A phenylalanine at the end of a helix marks one edge of the binding site on the target, a DUF2283 domain-containing protein from Aliiglaciecola. From there a strip of nonpolar side chains runs toward a cluster of arginines and glutamates. The starting design is a 71-residue minibinder with three helices. Every structure and every effect on binding described here is computed, not measured.

Target sequence: MPYKVFEEDDHVYVKFHHAVDALDIVQITADEAFIKPFREKRKVVHDFSFAKSVDIDMREIREIAVLSNVESNFTESLTGIVIPFDEEALERIEALSAAIRNEKWIVHIAKDYEHAKTLL

Starting binder sequence: MSRSERIKTLIEYIFDTFFPDEGDFFKDNPELLEELIKLFEAIVDADPDDEKYDEDLKEFTELMQEAAKKR

This is the structural model for those sequences.
């Protein structure tokens, strides 16, 4: 399992441990361990800083952005905090943020989990 | 997993999460699912700064809402 899901009091924490690709993101959307607590709490931290590698291309980022746009039309505000794998990931996260046109889906970047918790 | 299968999973996630009373809606409505997949792909491929991007997102949302009403 390339990630582990932790249900916290007010958010979901997804910690990536291994090589990560777009299939792992799709797997999370089908994972009951993620879906149930995220539906209730509406806040997630995706922590890529412990991953071995991250291989998610720009088209795949666009798929996530479209998903985010649509989700926010059916719920109250959603918050996603991304702890990036490296500095090169910042370009992809900025592209994600720019492609999300719905202000109800909020994306933040954090340097580590302690920082992420201050943004929740 | 193909691009289409990936997108299908994302669409089903949205539907199951926000309209949870329907287990197999798209199994009974495959033509609507195909339409949603094609529209999703078009949005992914579009320029986010283009007015068509926002228009297609609105259409996708309306199709999802219409599907939810038919359950």
């Amino acid at each position: 399992m390339p990630y582990k899901v932790f249900e916290e009091d007010d958010h979901v924490y997804v910690k990536f441990h291994h090589a990560v690709d777009a299939l792992d993101i799709v797997q999370i959307t089908a994972d009951e361990a993620f879906i149930k607590p995220f539906r209730e709490k509406r806040k997630v931290v995706h922590d890529f800083s412990f991953a071995k590698s991250v291989d998610i291309d720009m088209r795949e980022i666009r798929e996530i952005a479209v998903l985010s746009n649509v989700e926010s039309n059916f719920t109250e505000s959603l918050t996603g905090i991304v702890i990036p794998f490296d500095e090169e990931a910042l370009e992809r996260i900025e592209a994600l943020s720019a492609a999300i046109r719905n202000e109800k889906w909020i994306v933040h970047i954090a340097k580590d989990y302690e920082h992420a918790k201050t943004l929740l | 997993m193909s691009r289409s299968e990936r997108i299908k999973t994302l669409i089903e996630y949205i539907f199951d999460t926000f309209f949870p009373d329907e287990g197999d809606f798209f199994k009974d409505n495959p033509e609507l699912l195909e339409e949603l997949i094609k529209l999703f792909e078009a949005i992914v491929d579009a320029d986010p700064d283009d007015e068509k991007y926002d228009e297609d997102l609105k259409e996708f949302t309306e199709l999802m809402q219409e599907a939810a009403k038919k359950r």

Binder helix 1 initially lies against target V26, T29, I35, L67, V70, E71 and F74, the phenylalanine at the edge. Helix 2 meets target R59, R62, E63 and V66, while helix 3 reaches target N69, V70, N73, F74 and R101. All substitutions are in the binder. Each trial is built on and compared with the reference, the best design so far, beginning with the starting design.

Trial 1 introduces R3Y+Y13K+P48W, and predicted binding is greatly reduced. Binder Y13 in helix 1 rests against target T29, I35 and L67 and hydrogen-bonds to E71, whereas lysine meets only target A30. Binder Y3 replaces a like-charge approach to target R59 with a hydrogen bond to E63, and W48 retains the loop proline's contacts with target R62 and A99. Placing a charge where a ring covered nonpolar surface is a plausible cost, although the three effects cannot be separated.

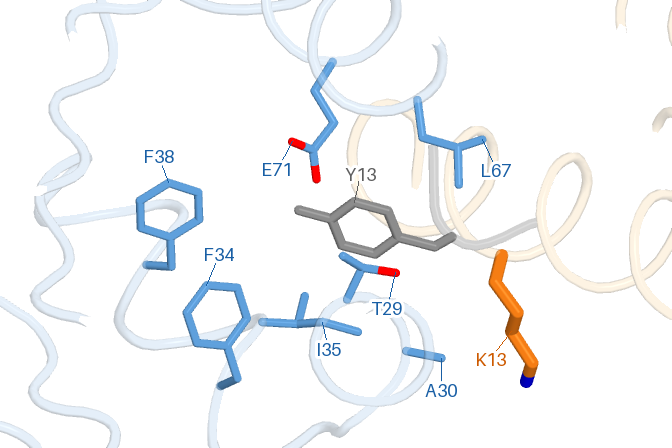
Binder Y13K beside target T29, I35, L67 and E71, with the old side chain in gray, the new one in orange and target residues in blue. In every panel, a dashed line is a polar contact in that particular model; the text counts only contacts that most of the models share.

With R6L+Y13T+F60L in trial 2, computed binding goes down. Binder R6 in helix 1 forms a salt bridge with target E63, but leucine only grazes that area. Binder T13 reaches target T29 and A30, giving up I35, L67 and E71, while L60 in helix 3 still touches target V70. The lost charge pair and the smaller side chains may each contribute.

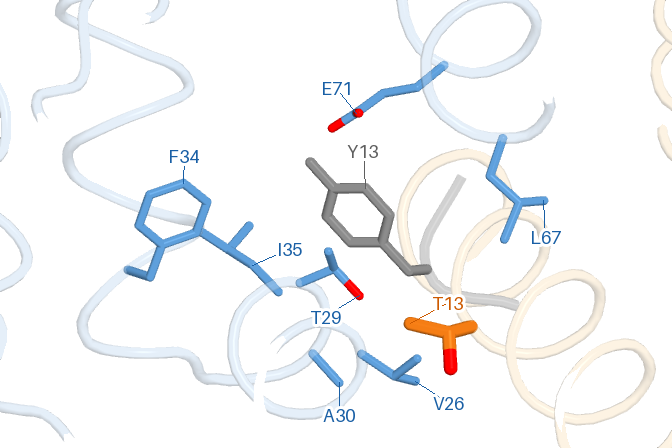
Binder Y13T with target T29, A30, I35, L67 and E71.

Trial 3 tests T9V alone and leaves predicted binding essentially unchanged. Threonine and valine have similar shapes, and both lean from helix 1 onto target V26. The threonine hydroxyl therefore appears dispensable. The substitution is not carried forward.

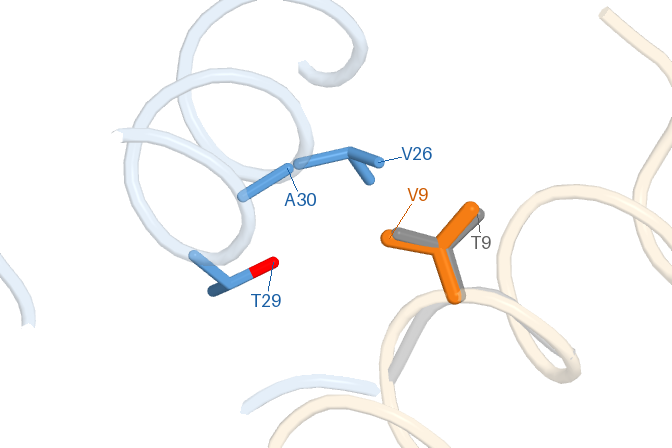
Binder T9V near target V26, T29 and A30.

For Y13V+D54E, trial 4, predicted binding is again about the same, and the reference stays. Binder E54 in helix 3 preserves the aspartate's salt bridge to target R101 and adds packing against it. Binder V13 contacts just target T29 and A30, as threonine does. The tyrosine's broader reach thus seems replaceable here, either because a small nonpolar residue suffices or because E54 compensates.

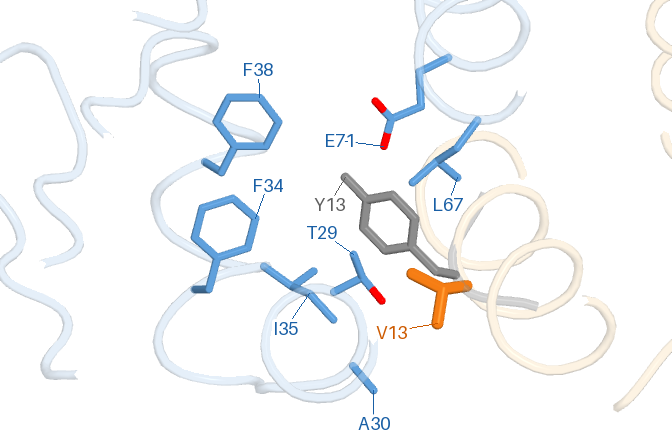
Binder Y13V among target T29, A30, I35, L67 and E71.

In trial 5, P48D reduces predicted binding. The proline, in the loop between binder helices 2 and 3, sits against target R62 and A99, whereas aspartate finds no stable partner. Binder D50 gains a salt bridge to target R101, but binder V44 and T61 lose contact with target V66 and F74, respectively. The proline's nonpolar surface probably helps seat this loop.

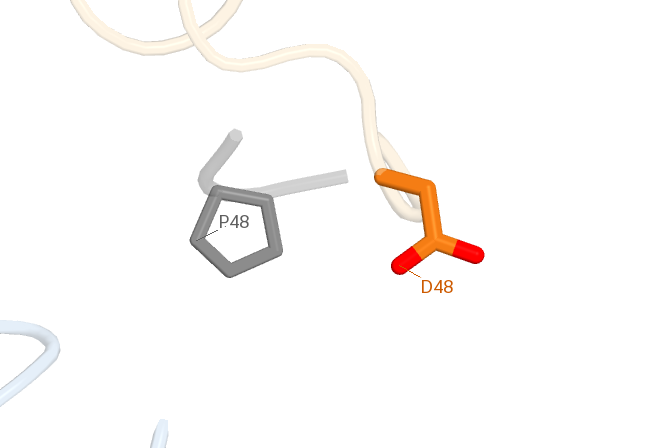
Binder P48D, with the old binder superimposed on the new pose and no target residue near enough to be drawn.

Trial 6 combines R3E+F40S+E66K, and computed binding goes down. Binder F40 in helix 2 covers target E63 and V66, and serine maintains neither contact. Binder E3 pairs with target R59 but also approaches the like charge of target E63. Binder position 66 has no lasting contact before or after. Removal of the aromatic ring is a likely cause, though it is not tested alone.

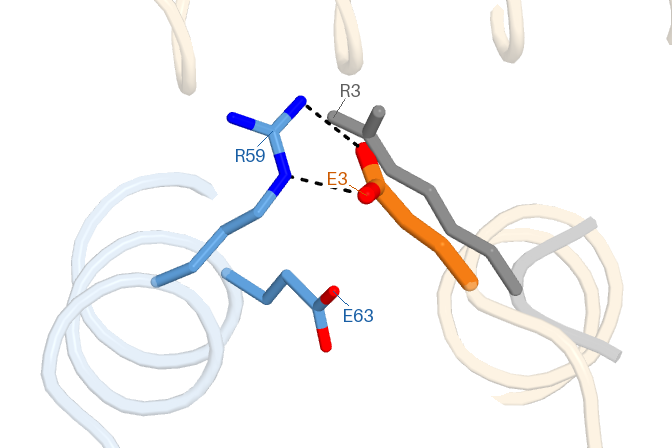
Binder R3E with target R59 and E63.

R3L+I14A+D28E, in trial 7, reduces predicted binding. Binder I14 in helix 1 spans target L67, V70 and F74; alanine reaches only L67, and the binder shifts on the target. Binder L3 merely brushes target R59, and loop position 28 remains outside the interface. Poorer coverage of the nonpolar strip could explain the decline.

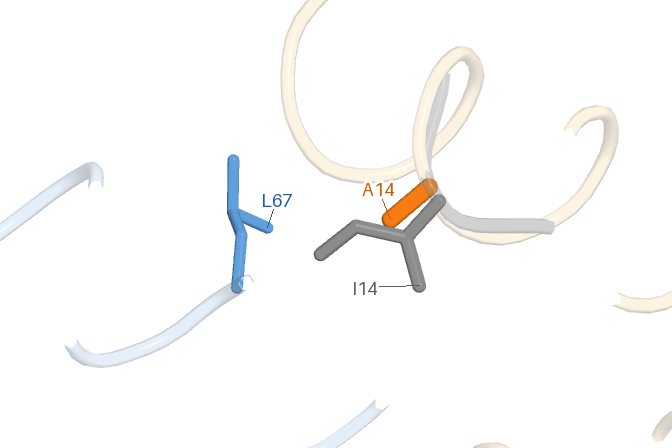
Binder I14A next to target L67, with the old binder superimposed on the new pose.

Trial 8 makes the single substitution T61N, and computed binding falls. Both residues hydrogen-bond from helix 3 to target N73, but asparagine touches target V70 in place of F74, and binder P48 loses target A99. Since the hydrogen bond survives, the result suggests that threonine's compact, branched shape also matters.

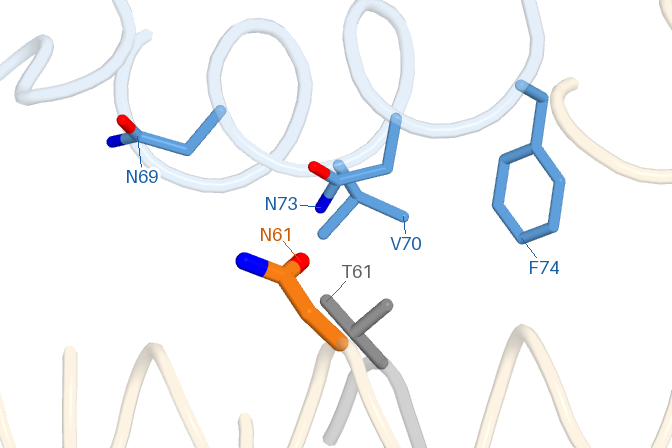
Binder T61N with target N69, V70, N73 and F74.

Under T9L+I14N+D45E in trial 9, predicted binding is reduced. Binder N14 hydrogen-bonds to target E71 and the backbone of L67, but lacks isoleucine's contacts with target V70 and F74. Binder L9 loses target V26, while E45 in helix 2 keeps the salt bridge to target R59. As in trial 7, the outcome is consistent with a need for nonpolar bulk at position 14, where new hydrogen bonds may not repay the cost of removing an amide from water.

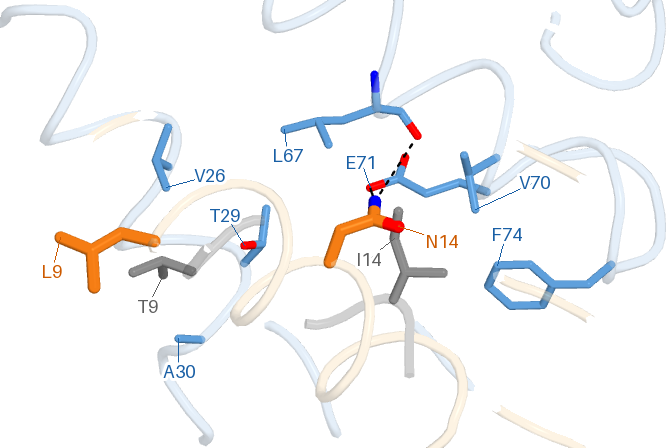
Binder I14N and T9L with target V26, T29, L67, V70, E71 and F74.

Trial 10 introduces T9A+F15H+F40Y, and predicted binding is improved. Binder Y40 keeps the phenylalanine's packing against target E63 and V66, extends it to L67, and hydrogen-bonds to the target backbone at E63 and L67. Binder A9 only skims target V26 and T29, position 15 has no persistent contact in either form, and binder L10 loses target L67. A ring that both packs and anchors its hydroxyl is the most evident explanation, but the credit belongs to the set. This variant becomes the reference.

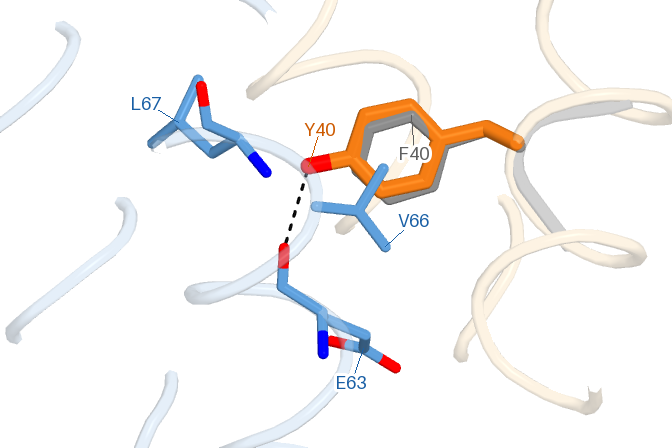
Binder F40Y with target E63, V66 and L67.

With T17I+Y40D in trial 11, computed binding drops sharply. In the reference, binder T17 in helix 1 touches target R39 and binder Y40 covers target E63, V66 and L67. The variant cannot be placed reliably, so its contacts are unknown. Aspartate would remove the ring and bring a negative charge near target E63, although T17I may share responsibility.

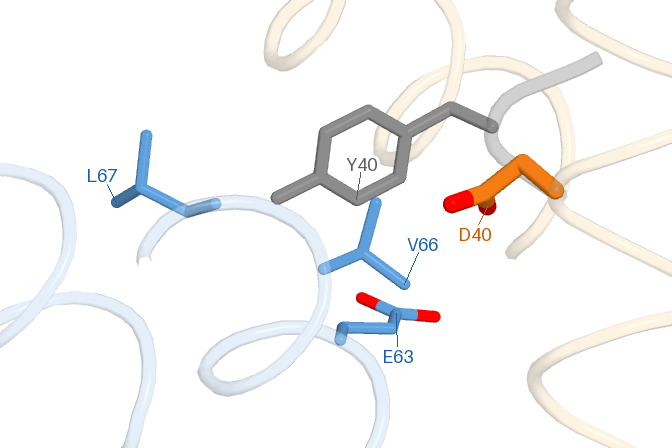
Binder Y40D with target E63, V66 and L67.

Trial 12, R3W+A9S+T61W, strongly reduces predicted binding. Binder W61 contacts target V70, N73 and F74 but forfeits threonine's hydrogen bond to N73. Binder W3 lies against target R59 and E63, removing the like-charge approach, and S9 gives up alanine's faint contacts. Elsewhere, gains include a salt bridge from binder R6 to target E60, while binder Y13, I14 and T17 lose packing against target E71, F74 and R39, respectively. The bulky rings may disturb the seating of helix 1.

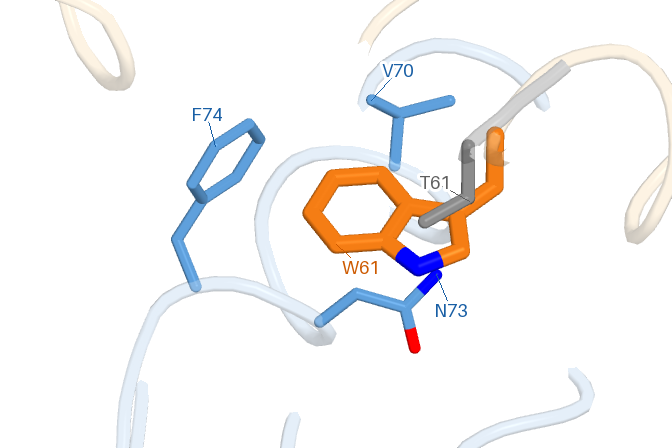
Binder T61W beside target V70, N73 and F74.

In trial 13, T17I+L57H sends computed binding far down. Binder I17 extends the threonine's contact with target R39 to I35 and F38 and adds a backbone hydrogen bond to R39. Binder H57 in helix 3 touches target N69, as leucine does. Binder Y40, V44 and P48 lose packing against target E63, R62 and A99, respectively, but the contacts do not readily account for so large a decline. Both variants containing T17I fare poorly, though neither isolates it.

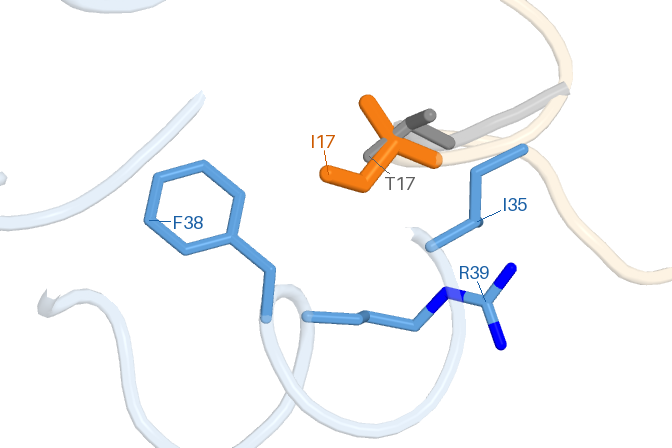
Binder T17I with target I35, F38 and R39.

Trial 14 applies Y13Q+F18L+F60W, and predicted binding is greatly reduced. In the reference, binder Y13 bridges target T29, I35, L67 and E71, binder F18 at the end of helix 1 meets target E71, F74 and T75, and binder F60 rests on target V70. No dependable arrangement emerges for the variant. Removing two rings while enlarging another could spoil the fit, but there are no new contacts to support that reading.

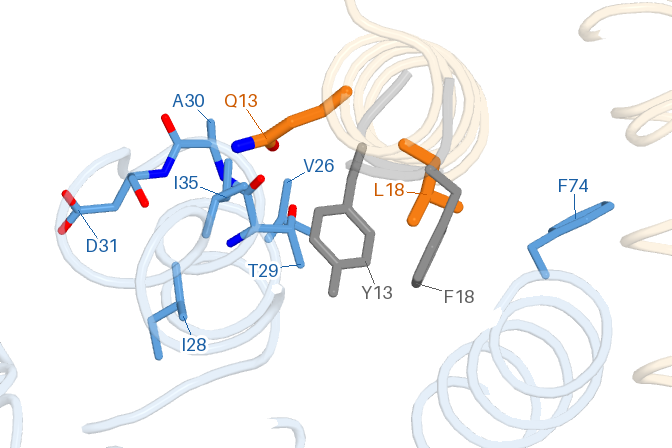
Binder Y13Q and F18L, with the variant superimposed on the earlier design's pose, near target V26, T29, A30, I35 and F74.

After Y13F+D45N+P48V in trial 15, predicted binding is effectively unchanged. Binder F13 loses target E71 but retains T29, I35 and L67 and adds F34. Binder N45 hydrogen-bonds to target R59, which the aspartate scarcely reaches in this reference. Binder V48 loses target R62 while keeping A99 and a backbone hydrogen bond to R101. Unless opposing effects cancel, the hydroxyl at position 13 is optional and a small nonpolar residue can replace the proline. The reference is retained.

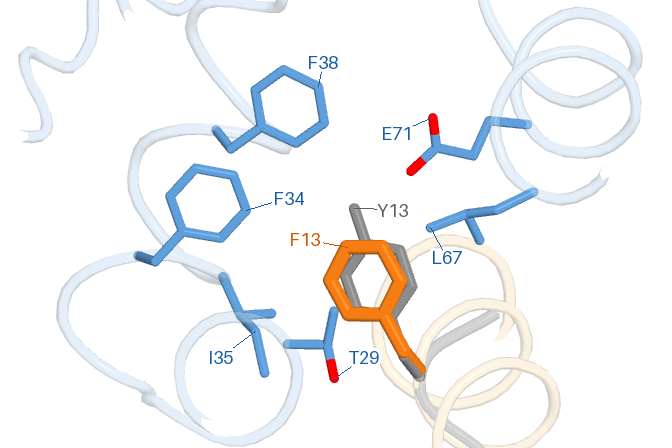
Binder Y13F among target T29, F34, I35, L67 and E71.

Trial 16 combines E12Y+A46K, and computed binding goes up. Binder position 12 in helix 1 makes no sustained target contact as either residue. Binder K46, in the loop after helix 2, forms the same backbone hydrogen bond to target R62 as alanine, and binder L10 regains target L67. These contacts leave the improvement largely unexplained; an indirect effect on the binder's shape or charge is possible. Both substitutions enter the reference.

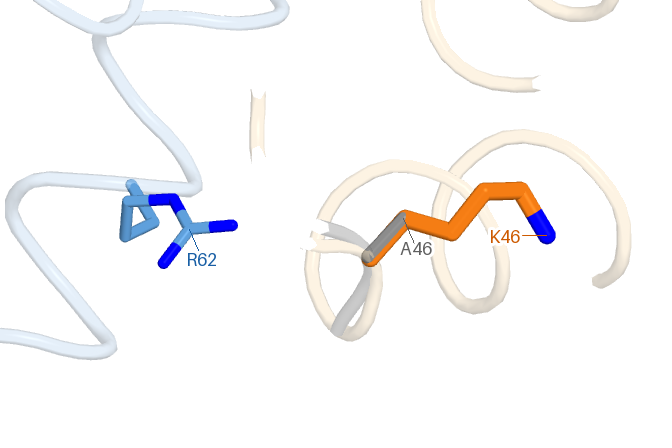
Binder A46K next to target R62.

In trial 17, F18W improves predicted binding. Tryptophan preserves the phenylalanine's contacts with target E71, F74 and T75, reaches farther to F38, R39 and L78, and hydrogen-bonds to E71. Neighboring binder T17 gains a backbone hydrogen bond to target R39. The indole apparently suits this spot because it covers more nonpolar surface while offering an NH group to a carboxylate. Here the gain follows from a single substitution, which is kept.

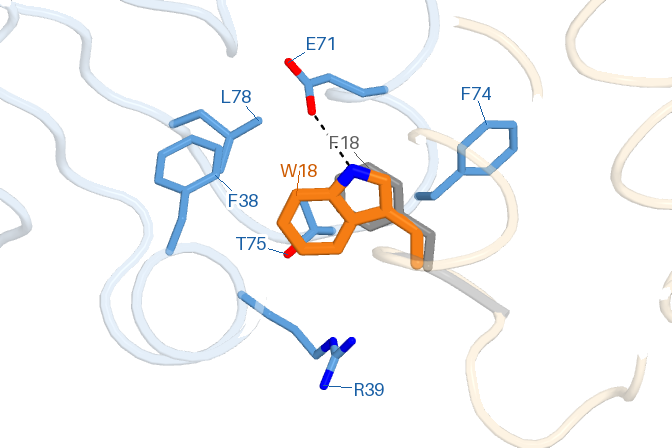
Binder F18W with target F38, R39, E71, F74, T75 and L78.

The best design overall carries T9A+E12Y+F15H+F18W+F40Y+A46K. Its predicted binding is greatly improved over the start, and its interface is modelled with confidence.

Final binder sequence: MSRSERIKALIYYIHDTWFPDEGDFFKDNPELLEELIKLYEAIVDKDPDDEKYDEDLKEFTELMQEAAKKR

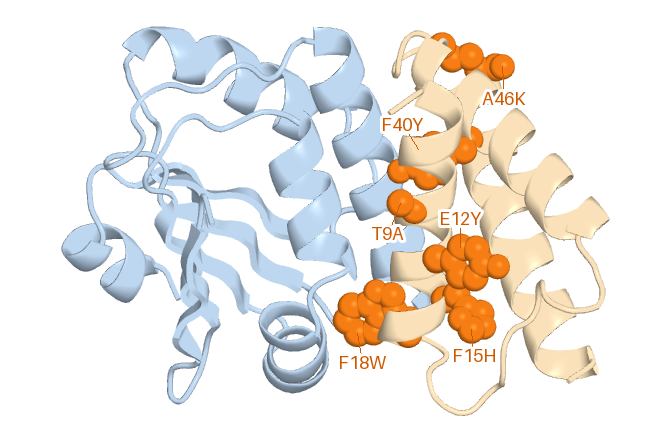
The whole final complex, with the target in pale blue, the binder in pale orange and the side chains that differ from the start as orange spheres.

Against this target, the predictions favor nonpolar coverage of V66, L67, V70 and F74, supported by aromatic residues that can also form hydrogen bonds. The clearest preference is for tryptophan at binder position 18, beside target E71 and F74. Combined substitutions also support tyrosine at binder position 40, against the target backbone near E63 and L67, and isoleucine at binder position 14. Binder position 13 accommodates tyrosine, phenylalanine or valine in the combinations tried, position 48 suits proline or valine, and position 61 does best with threonine beside target N73. Around this core, the final model retains salt bridges from binder R6 to target E63, binder D45 to target R59, and binder D49 and D54 to target R101.

The predictions disfavor the binder substitutions P48D and T61N individually. With less certainty, because other substitutions accompany them, they also argue against small or polar replacements for binder I14, serine or aspartate at position 40, lysine, threonine or glutamine at 13, isoleucine at 17 and tryptophan at 61. An added hydrogen bond or salt bridge does not by itself ensure better predicted binding; the favored ones come with a ring that preserves and extends the existing packing.